# Nanobody substitutions against a streptococcal AAA domain-containing protein

The target was an AAA domain-containing protein from Streptococcus.

Target sequence: MKIITFAAIKGGVGKTTLAYNYAEWLAEHNYQVLLIDLDHQCNLTQTYDVFESENTVANIFKRKGDVAIHHLKDNIDLIPGYIRLDSLEKELETKNYKDMLLYMWLEDNYEPKNLGKYDFILIDCHPDFSTATRNAVVVSHAVLSPVVPSKFGYSATFNIQERLEELKAETFDFKTRKSYVTADLYFLGNMIKHSTNSSRELVEQLQGNDNVLSTIPYKELFNRSTLDKVSLSEMKEDKVLYQKHKKFFDSIDCTFKTITDKIVM

Starting nanobody sequence: QWQLVESGGGLVQAGGSLRLSCTASGFEHKDPDYGWYRQTAGNEREWVAFIFSNGNAFYADSVKGRFTISRDNAKNTVYLQMNSLKPEDTAVYYCAAWSIREFRTSWGQGTPVTVSS

Folding the sequences together gives this model.
């Protein structure tokens, strides 16, 4: 089993869209996937039309009550998000265990909830580095961070890397020379329009960074997939649509395979 | 194949102290993470303390300042030093071991602790 956190410092980078479509691609390839929505905006939860207000991720952070695992479709289950998770994070600010709550929940629930059946756990976080994101990173094997063309697009890679390094330093024990935060950080160029200077500059800046796994071109059908509630895997079933956009579908398939091979390796 | 054996439970008067031990065996990695939990009759198991392989320790609010978790990696043993015990601390205490690499949890059989007034 591998745990992957989708994280970014700023919104508008396509993080939830990437998590949604990667989960659907994994499920299409017969992997068992658990989605965890740690964003108080609940965009991932709403994409699947889950409207549960109880037994959400809130109970992980409260350390009491049940956490429901919703069966969404073949090979995809969900722990739904909580719209007041940001307020709950404020209540936890003074707790010494604030970054350990998801880890302890996984430990407590591994056998009772049969979590060993999942090949992947995918965690969608709010675009910040708050308590919920820190909890996700603590349990993760990998952090995937999308980077978009903008004046400061590439500098976001240094910002999230600095935040991860700070977390590792806070948890570092000098005597054992180890931290309990061991996640690898990877980047994806996203929303690339090769006709623009900002995209060409970003692609050039990403070259030579071994932690950049791929780039994803801008495509309206991809960027609207969470709004339309239709995944790329579902869109491929329409043979006319697939042929019309074949180059894009083939490139995204290659990107998701590259991510999977790198993290499983 | 992880086996955990707790010891050190018993009867103690309020304000007293006990030290619980849990010895782990049968796993590939010698540095698991450990937790202590407790359970009273008719209630769900409650988290008490947790310690990472690197020695960082964390406590539930109800025990912070009174209980100390520690580990001896050479002996594959985790300890819970319980001071200033209260009748509310009466429970069966369980240790757990966790490996992030293997996503495995193992539980001990429990050791009863009774705190009399």
């Amino acid at each position: 089993m591998k745990i992957i956190t989708f994280a970014a410092i700023k919104g508008g980078v396509g993080k939830t869209t990437l998590a949604y479509n990667y989960a659907e691609w994994l499920a299409e390839h017969n992997y068992q996937v658990l989605l965890i929505d740690l964003d108080h905006q609940c965009n991932l939860t709403q994409t699947y039309d889950v409207f549960e207000s109880e037994n959400t991720v809130a109970n992980i952070f409260k350390r009491k009550g049940d956490v429901a695992i919703h069966h969404l479709k073949d090979n995809i289950d969900l722990i739904p998000g909580y719209i007041r998770l940001d307020s709950l994070e404020k209540e936890l600010e003074t707790k010494n265990y604030k970054d350990m709550l998801l880890y302890m929940w996984l430990e407590d629930n591994y056998e009772p909830k049969n979590l060993g059946k999942y090949d992947f756990i995918l965690i969608d976080c709010h675009p910040d580095f708050s308590t919920a994101t820190r909890n996700a990173v603590v349990v993760s094997h990998a952090v995937l961070s999308p980077v978009v063309p903008s004046k400061f697009g590439y500098s976001a890679t240094f910002n999230i890397q600095e935040r991860l390094e700070e977390l590792k330093a806070e948890t570092f024990d000098f005597k054992t020379r180890k931290s309990y935060v061991t996640a690898d950080l990877y980047f994806l160029g996203n929303m690339i329009k090769h006709s623009t200077n900002s995209s060409r500059e970003l692609v050039e800046q990403l070259q030579g960074n071994d932690n950049v796994l791929s780039t994803i071109p801008y495509k309206e059908l991809f960027n609207r997939s969470t709004l339309d509630k239709v995944s790329l895997s579902e869109m491929k079933e329409d043979k006319v649509l697939y042929q019309k956009h074949k180059k894009f579908f083939d490139s995204i398939d290659c990107t998701f395979k590259t991510i999977t091979d790198k993290i499983v390796m | 194949q992880w086996q955990l054996v707790e010891s050190g439970g018993g009867l103690v008067q309020a304000g007293g102290s006990l030290r619980l031990s849990c010895t782990a065996s049968g796993f590939e990695h010698k540095d698991p993470d450990y937790g202590w939990y407790r359970q009273t009759a008719g209630n769900e198991r409650e988290w008490v303390a947790f310690i990472f392989s690197n020695g960082n320790a964390f406590y539930a609010d109800s025990v912070k300042g009174r209980f100390t978790i520690s580990r001896d990696n050479a002996k594959n043993t985790v300890y819970l030093q319980m001071n200033s015990l209260k009748p509310e601390d009466t429970a069966v205490y369980y240790c757990a071991a966790w490996s992030i690499r293997e996503f495995r949890t193992s539980w001990g059989q429990g050791t009863p602790v009774t705190v009399s007034s």

All structures and binding effects were computed, and none was tested by experiment.

## The CDR2 loop

With N56→K in the binder's CDR2, predicted binding weakened. N56 had hydrogen-bonded to the backbone of target T171 and rested against target Y180. The mutant could not be placed reliably, so no new contacts explained the loss. The starting design remained the parent, the best design so far.

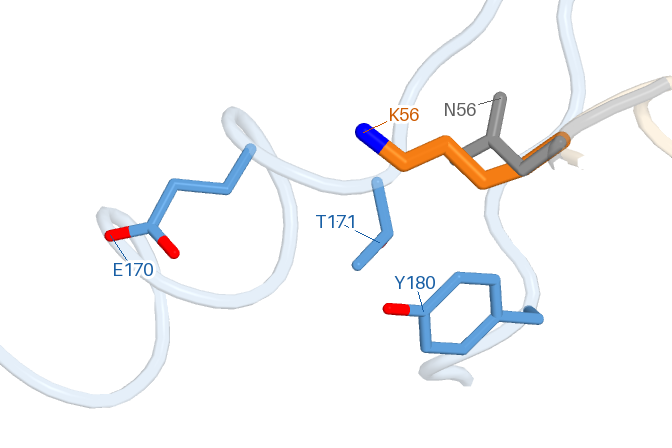
N56→K near target E170, T171 and Y180, with the old side chain gray, the new one orange and target residues blue. Dashes in these pictures mark polar contacts in a single prediction; a bond that most other predictions lack is treated as absent in the text.

Versus the parent, N56→W was predicted to bind about equally well. Tryptophan gave up both asparagine contacts and only grazed target E170. Binder N54, F58 and D61 also lost contacts, while binder D33 gained a hydrogen bond to target Y180. The bond from N56 to target T171 therefore seemed dispensable. The substitution was not kept.

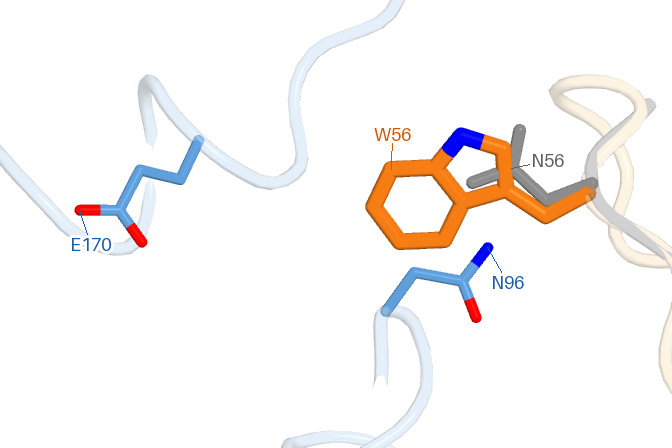
N56→W near target N96 and E170, with the parent superimposed on the new pose.

F58→I, also in CDR2, was unfavorable for predicted binding and was dropped. The phenyl ring had lain against target N96, Y97, M100 and Y180. The mutant gave no trustworthy pose, but a smaller, branched side chain plausibly could not span that broad patch.

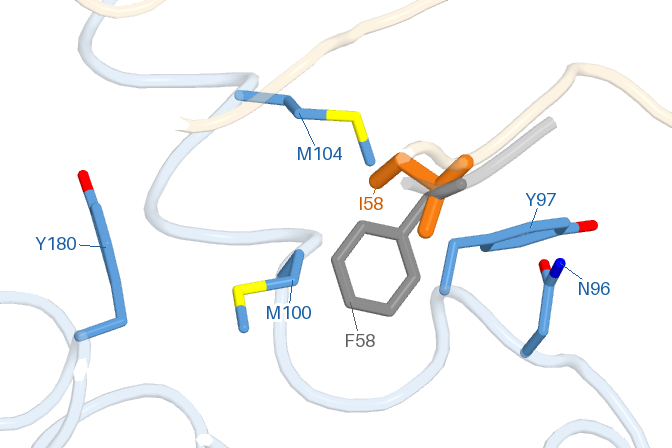
F58→I with target N96, Y97, M100, M104 and Y180.

## CDR3 and the target helix

For T105→L in CDR3, the model expected binding to rise sharply. Threonine had scarcely reached target E107 and Y110, whereas leucine packed against both, probably because its longer, nonpolar side chain suited the glutamate's carbon stem and the tyrosine ring. Elsewhere, binder Y37, N54 and I100 gained packing, although Y37 lost hold of target D108 and binder D61 lost its hydrogen bond to target Y97. This mutant became the parent.

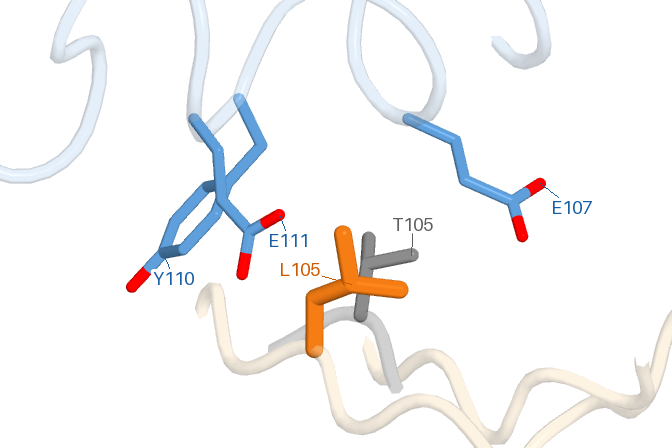
T105→L with target E107, Y110 and E111.

Predicted affinity was compromised by I100→L in CDR3. Isoleucine had touched target I3, Y103, L106 and V139, while leucine retained only Y103 and V139. Because the two side chains are isomers, this hydrophobic pocket appeared sensitive to where the chain branched. I100 stayed.

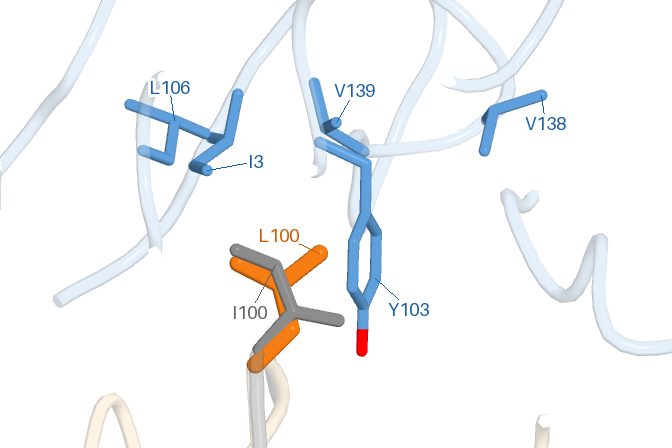
I100→L with target I3, Y103, L106, V138 and V139.

Swapped into the parent's CDR3, W98→F did not appreciably alter modeled binding. Phenylalanine preserved packing against target Y103, L106 and E107, but lost the contact with Y110 and the hydrogen bond to Y103. Aromatic cover of the helix seemed to matter more than that bond. The parent kept W98.

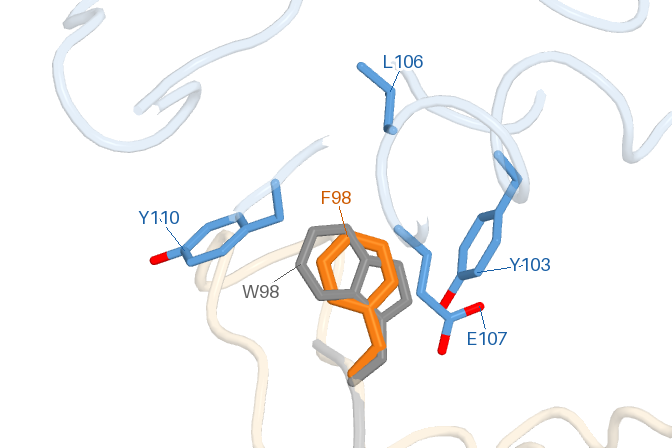
W98→F with target Y103, L106, E107 and Y110.

With L105→I, predicted binding weakened. Isoleucine still met target E107 but no longer lay against Y110. Like the original threonine, it branches next to the backbone, which suggested that leucine's more distant branch was what reached the ring. L105 was retained.

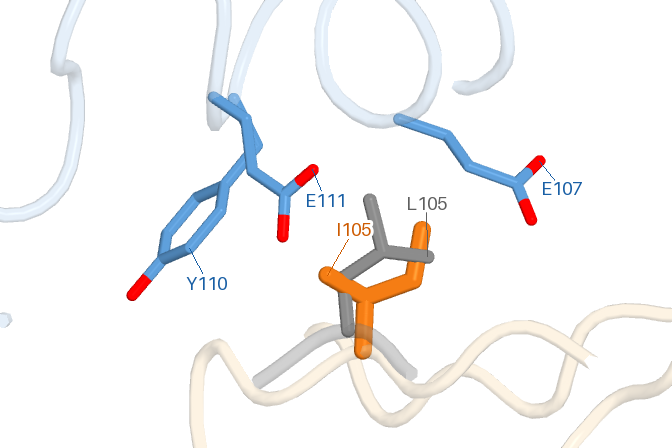
L105→I with target E107, Y110 and E111.

## CDR1 and the middle of CDR3

Versus the parent, D33→N in CDR1 was predicted to bind worse. Aspartate had hydrogen-bonded to target Y103, which asparagine merely brushed, and binder Y37, F50 and N54 also lost packing. A charged carboxylate probably accepted the tyrosine's hydrogen bond better than a neutral amide of similar size. The parent was unchanged.

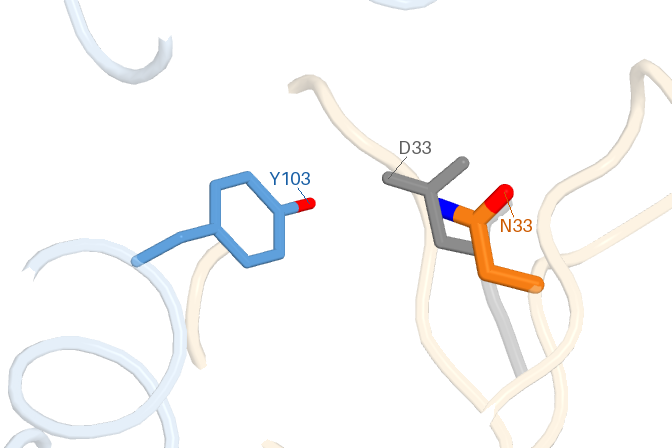
D33→N beside target Y103.

F103→Y in the binder's CDR3 was unfavorable for computed binding. Phenylalanine had nestled among target M1, Y110, L115, G116 and I121. Tyrosine kept the M1 and Y110 contacts, including the bond from its own backbone to Y110, and added a hydrogen bond to the M1 backbone, but lost the rest. The new bond apparently did not repay the lost packing, and the mutant was set aside.

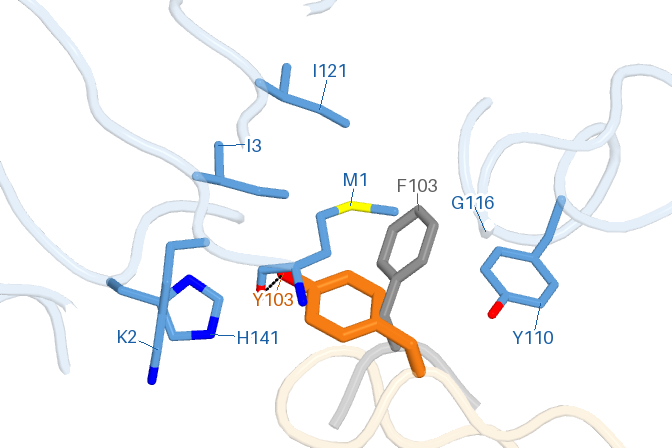
Binder F103→Y with target M1, K2, I3, Y110, G116, I121 and H141.

For D33→Y, the model expected binding to fall steeply. The substitution removed the carboxylate that had bonded to target Y103, and no dependable complex emerged. A bulky ring may also have crowded the site. D33 remained.

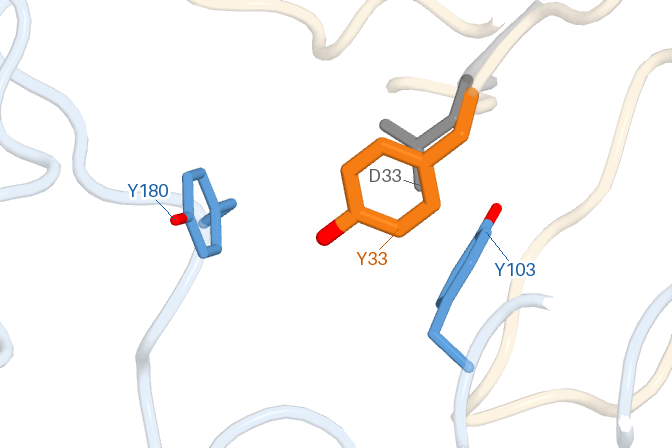
D33→Y with target Y103 and Y180.

Predicted affinity dropped with binder F103→V. Valine preserved the backbone hydrogen bond to target Y110 and the packing against M1 and Y110, but lost L115, G116 and I121. Tyrosine had lost the same partners, suggesting that this pocket called for both reach and a nonpolar tip. F103 stayed.

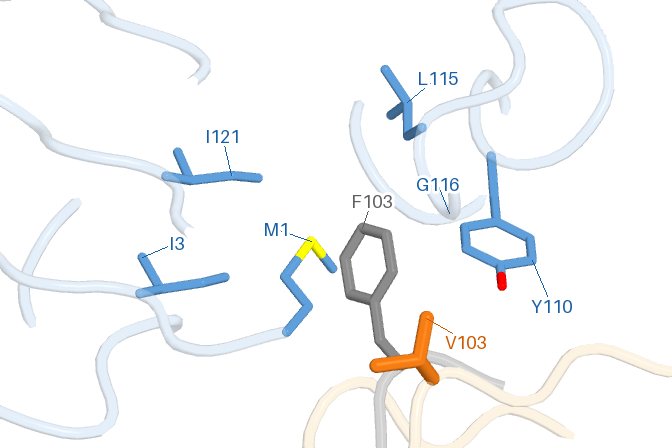
Binder F103→V with target M1, I3, Y110, L115, G116 and I121.

Swapped into the parent, I100→N severely impaired modeled binding and was discarded. Its placement was too uncertain for contacts to be read. Isoleucine had sat among target I3, Y103, L106 and V139, where an amide would likely have shed water without finding good hydrogen-bond partners.

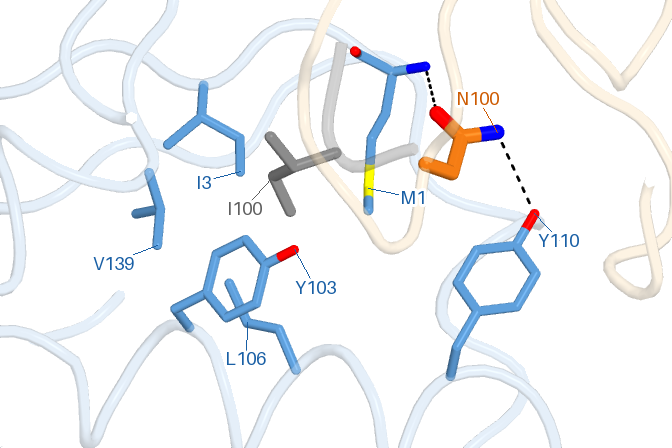
I100→N with target M1, I3, Y103, L106, Y110 and V139.

With R101→Y in CDR3, predicted binding weakened greatly. Arginine had hydrogen-bonded to target T182 and, through its own backbone, to target H141. The model found no convincing arrangement for the mutant, so the cause was unclear, though a rigid ring may have been unable to mimic the long, flexible donor. R101 was kept.

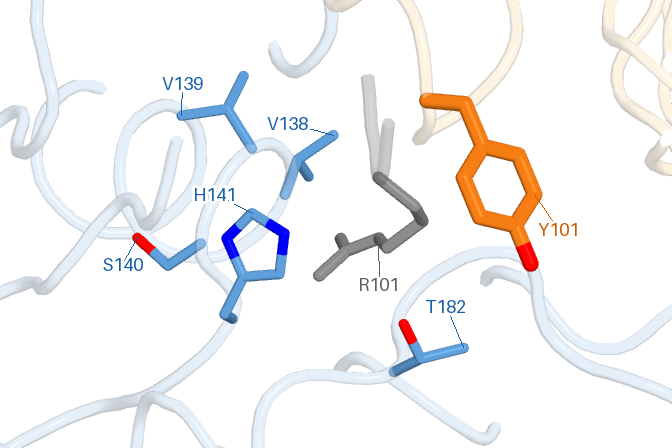
R101→Y superimposed on the parent's pose, with target V138, V139, S140, H141 and T182.

## CDR2 and CDR1 around target Y103

Versus the parent, F52→L in CDR2 was predicted to bind better. Both side chains touched target M100, Y103 and Y180, so their own contacts did not explain the gain. Binder F50 gained packing against target M104 and binder F103 against target L106, while binder W98 lost its hydrogen bond to target Y103. The smaller residue may have let the surfaces settle together. This mutant became the parent.

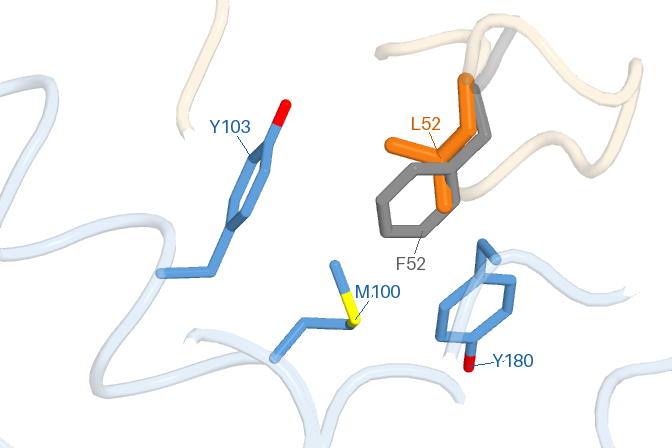
F52→L with target M100, Y103 and Y180.

D33→N, now made alongside L52, was strongly unfavorable for predicted binding. The hydrogen bond and packing against target Y103 dwindled to a glancing touch. Binder L52, W98 and I100 lost packing against target Y103, L106 and I3, respectively, although W98 regained its hydrogen bond. The larger penalty suggested that this parent relied more heavily on the carboxylate, and D33 was retained.

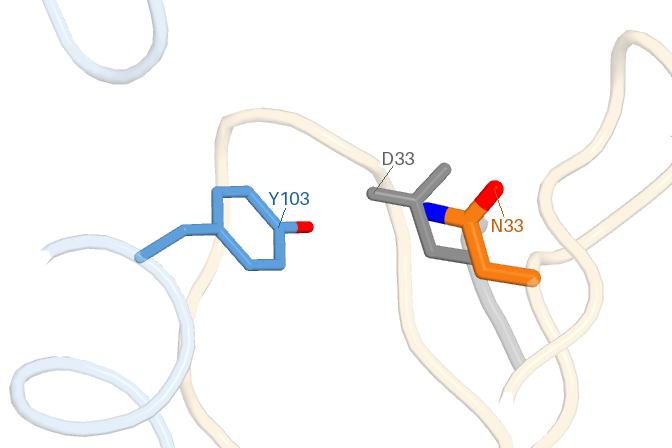
D33→N in the L52 parent, beside target Y103.

## The whole interface

The best design carried T105→L and F52→L, and was predicted to bind far better than the start, with a confidently modeled interface.

Final sequence: QWQLVESGGGLVQAGGSLRLSCTASGFEHKDPDYGWYRQTAGNEREWVAFILSNGNAFYADSVKGRFTISRDNAKNTVYLQMNSLKPEDTAVYYCAAWSIREFRLSWGQGTPVTVSS

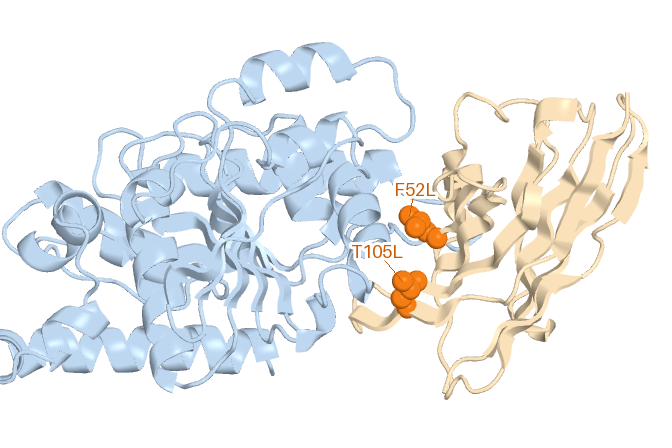
The final complex, with the target pale blue, the binder pale orange and the substituted side chains L52 and L105 as orange spheres.

The predictions favored closely fitted hydrophobic side chains in CDR3: leucine at 105 against target Y110, isoleucine at 100 among target I3, L106 and V139, and phenylalanine at 103 reaching target L115 and I121. Either tryptophan or phenylalanine served at binder position 98. In CDR2, they favored leucine at 52 and phenylalanine at 58 over target M100 and Y180, while position 56 tolerated asparagine or tryptophan. The preferred polar anchors were binder D33, bonded to target Y103, and binder R101, bonded to target H141 and T182.

On the binder, the predictions argued against lysine at 56, isoleucine at 58, asparagine or tyrosine at 33, and tyrosine at 101. They also disfavored added polarity at 100 or 103, a short side chain at 103, and treating leucine and isoleucine as interchangeable at 100 or 105.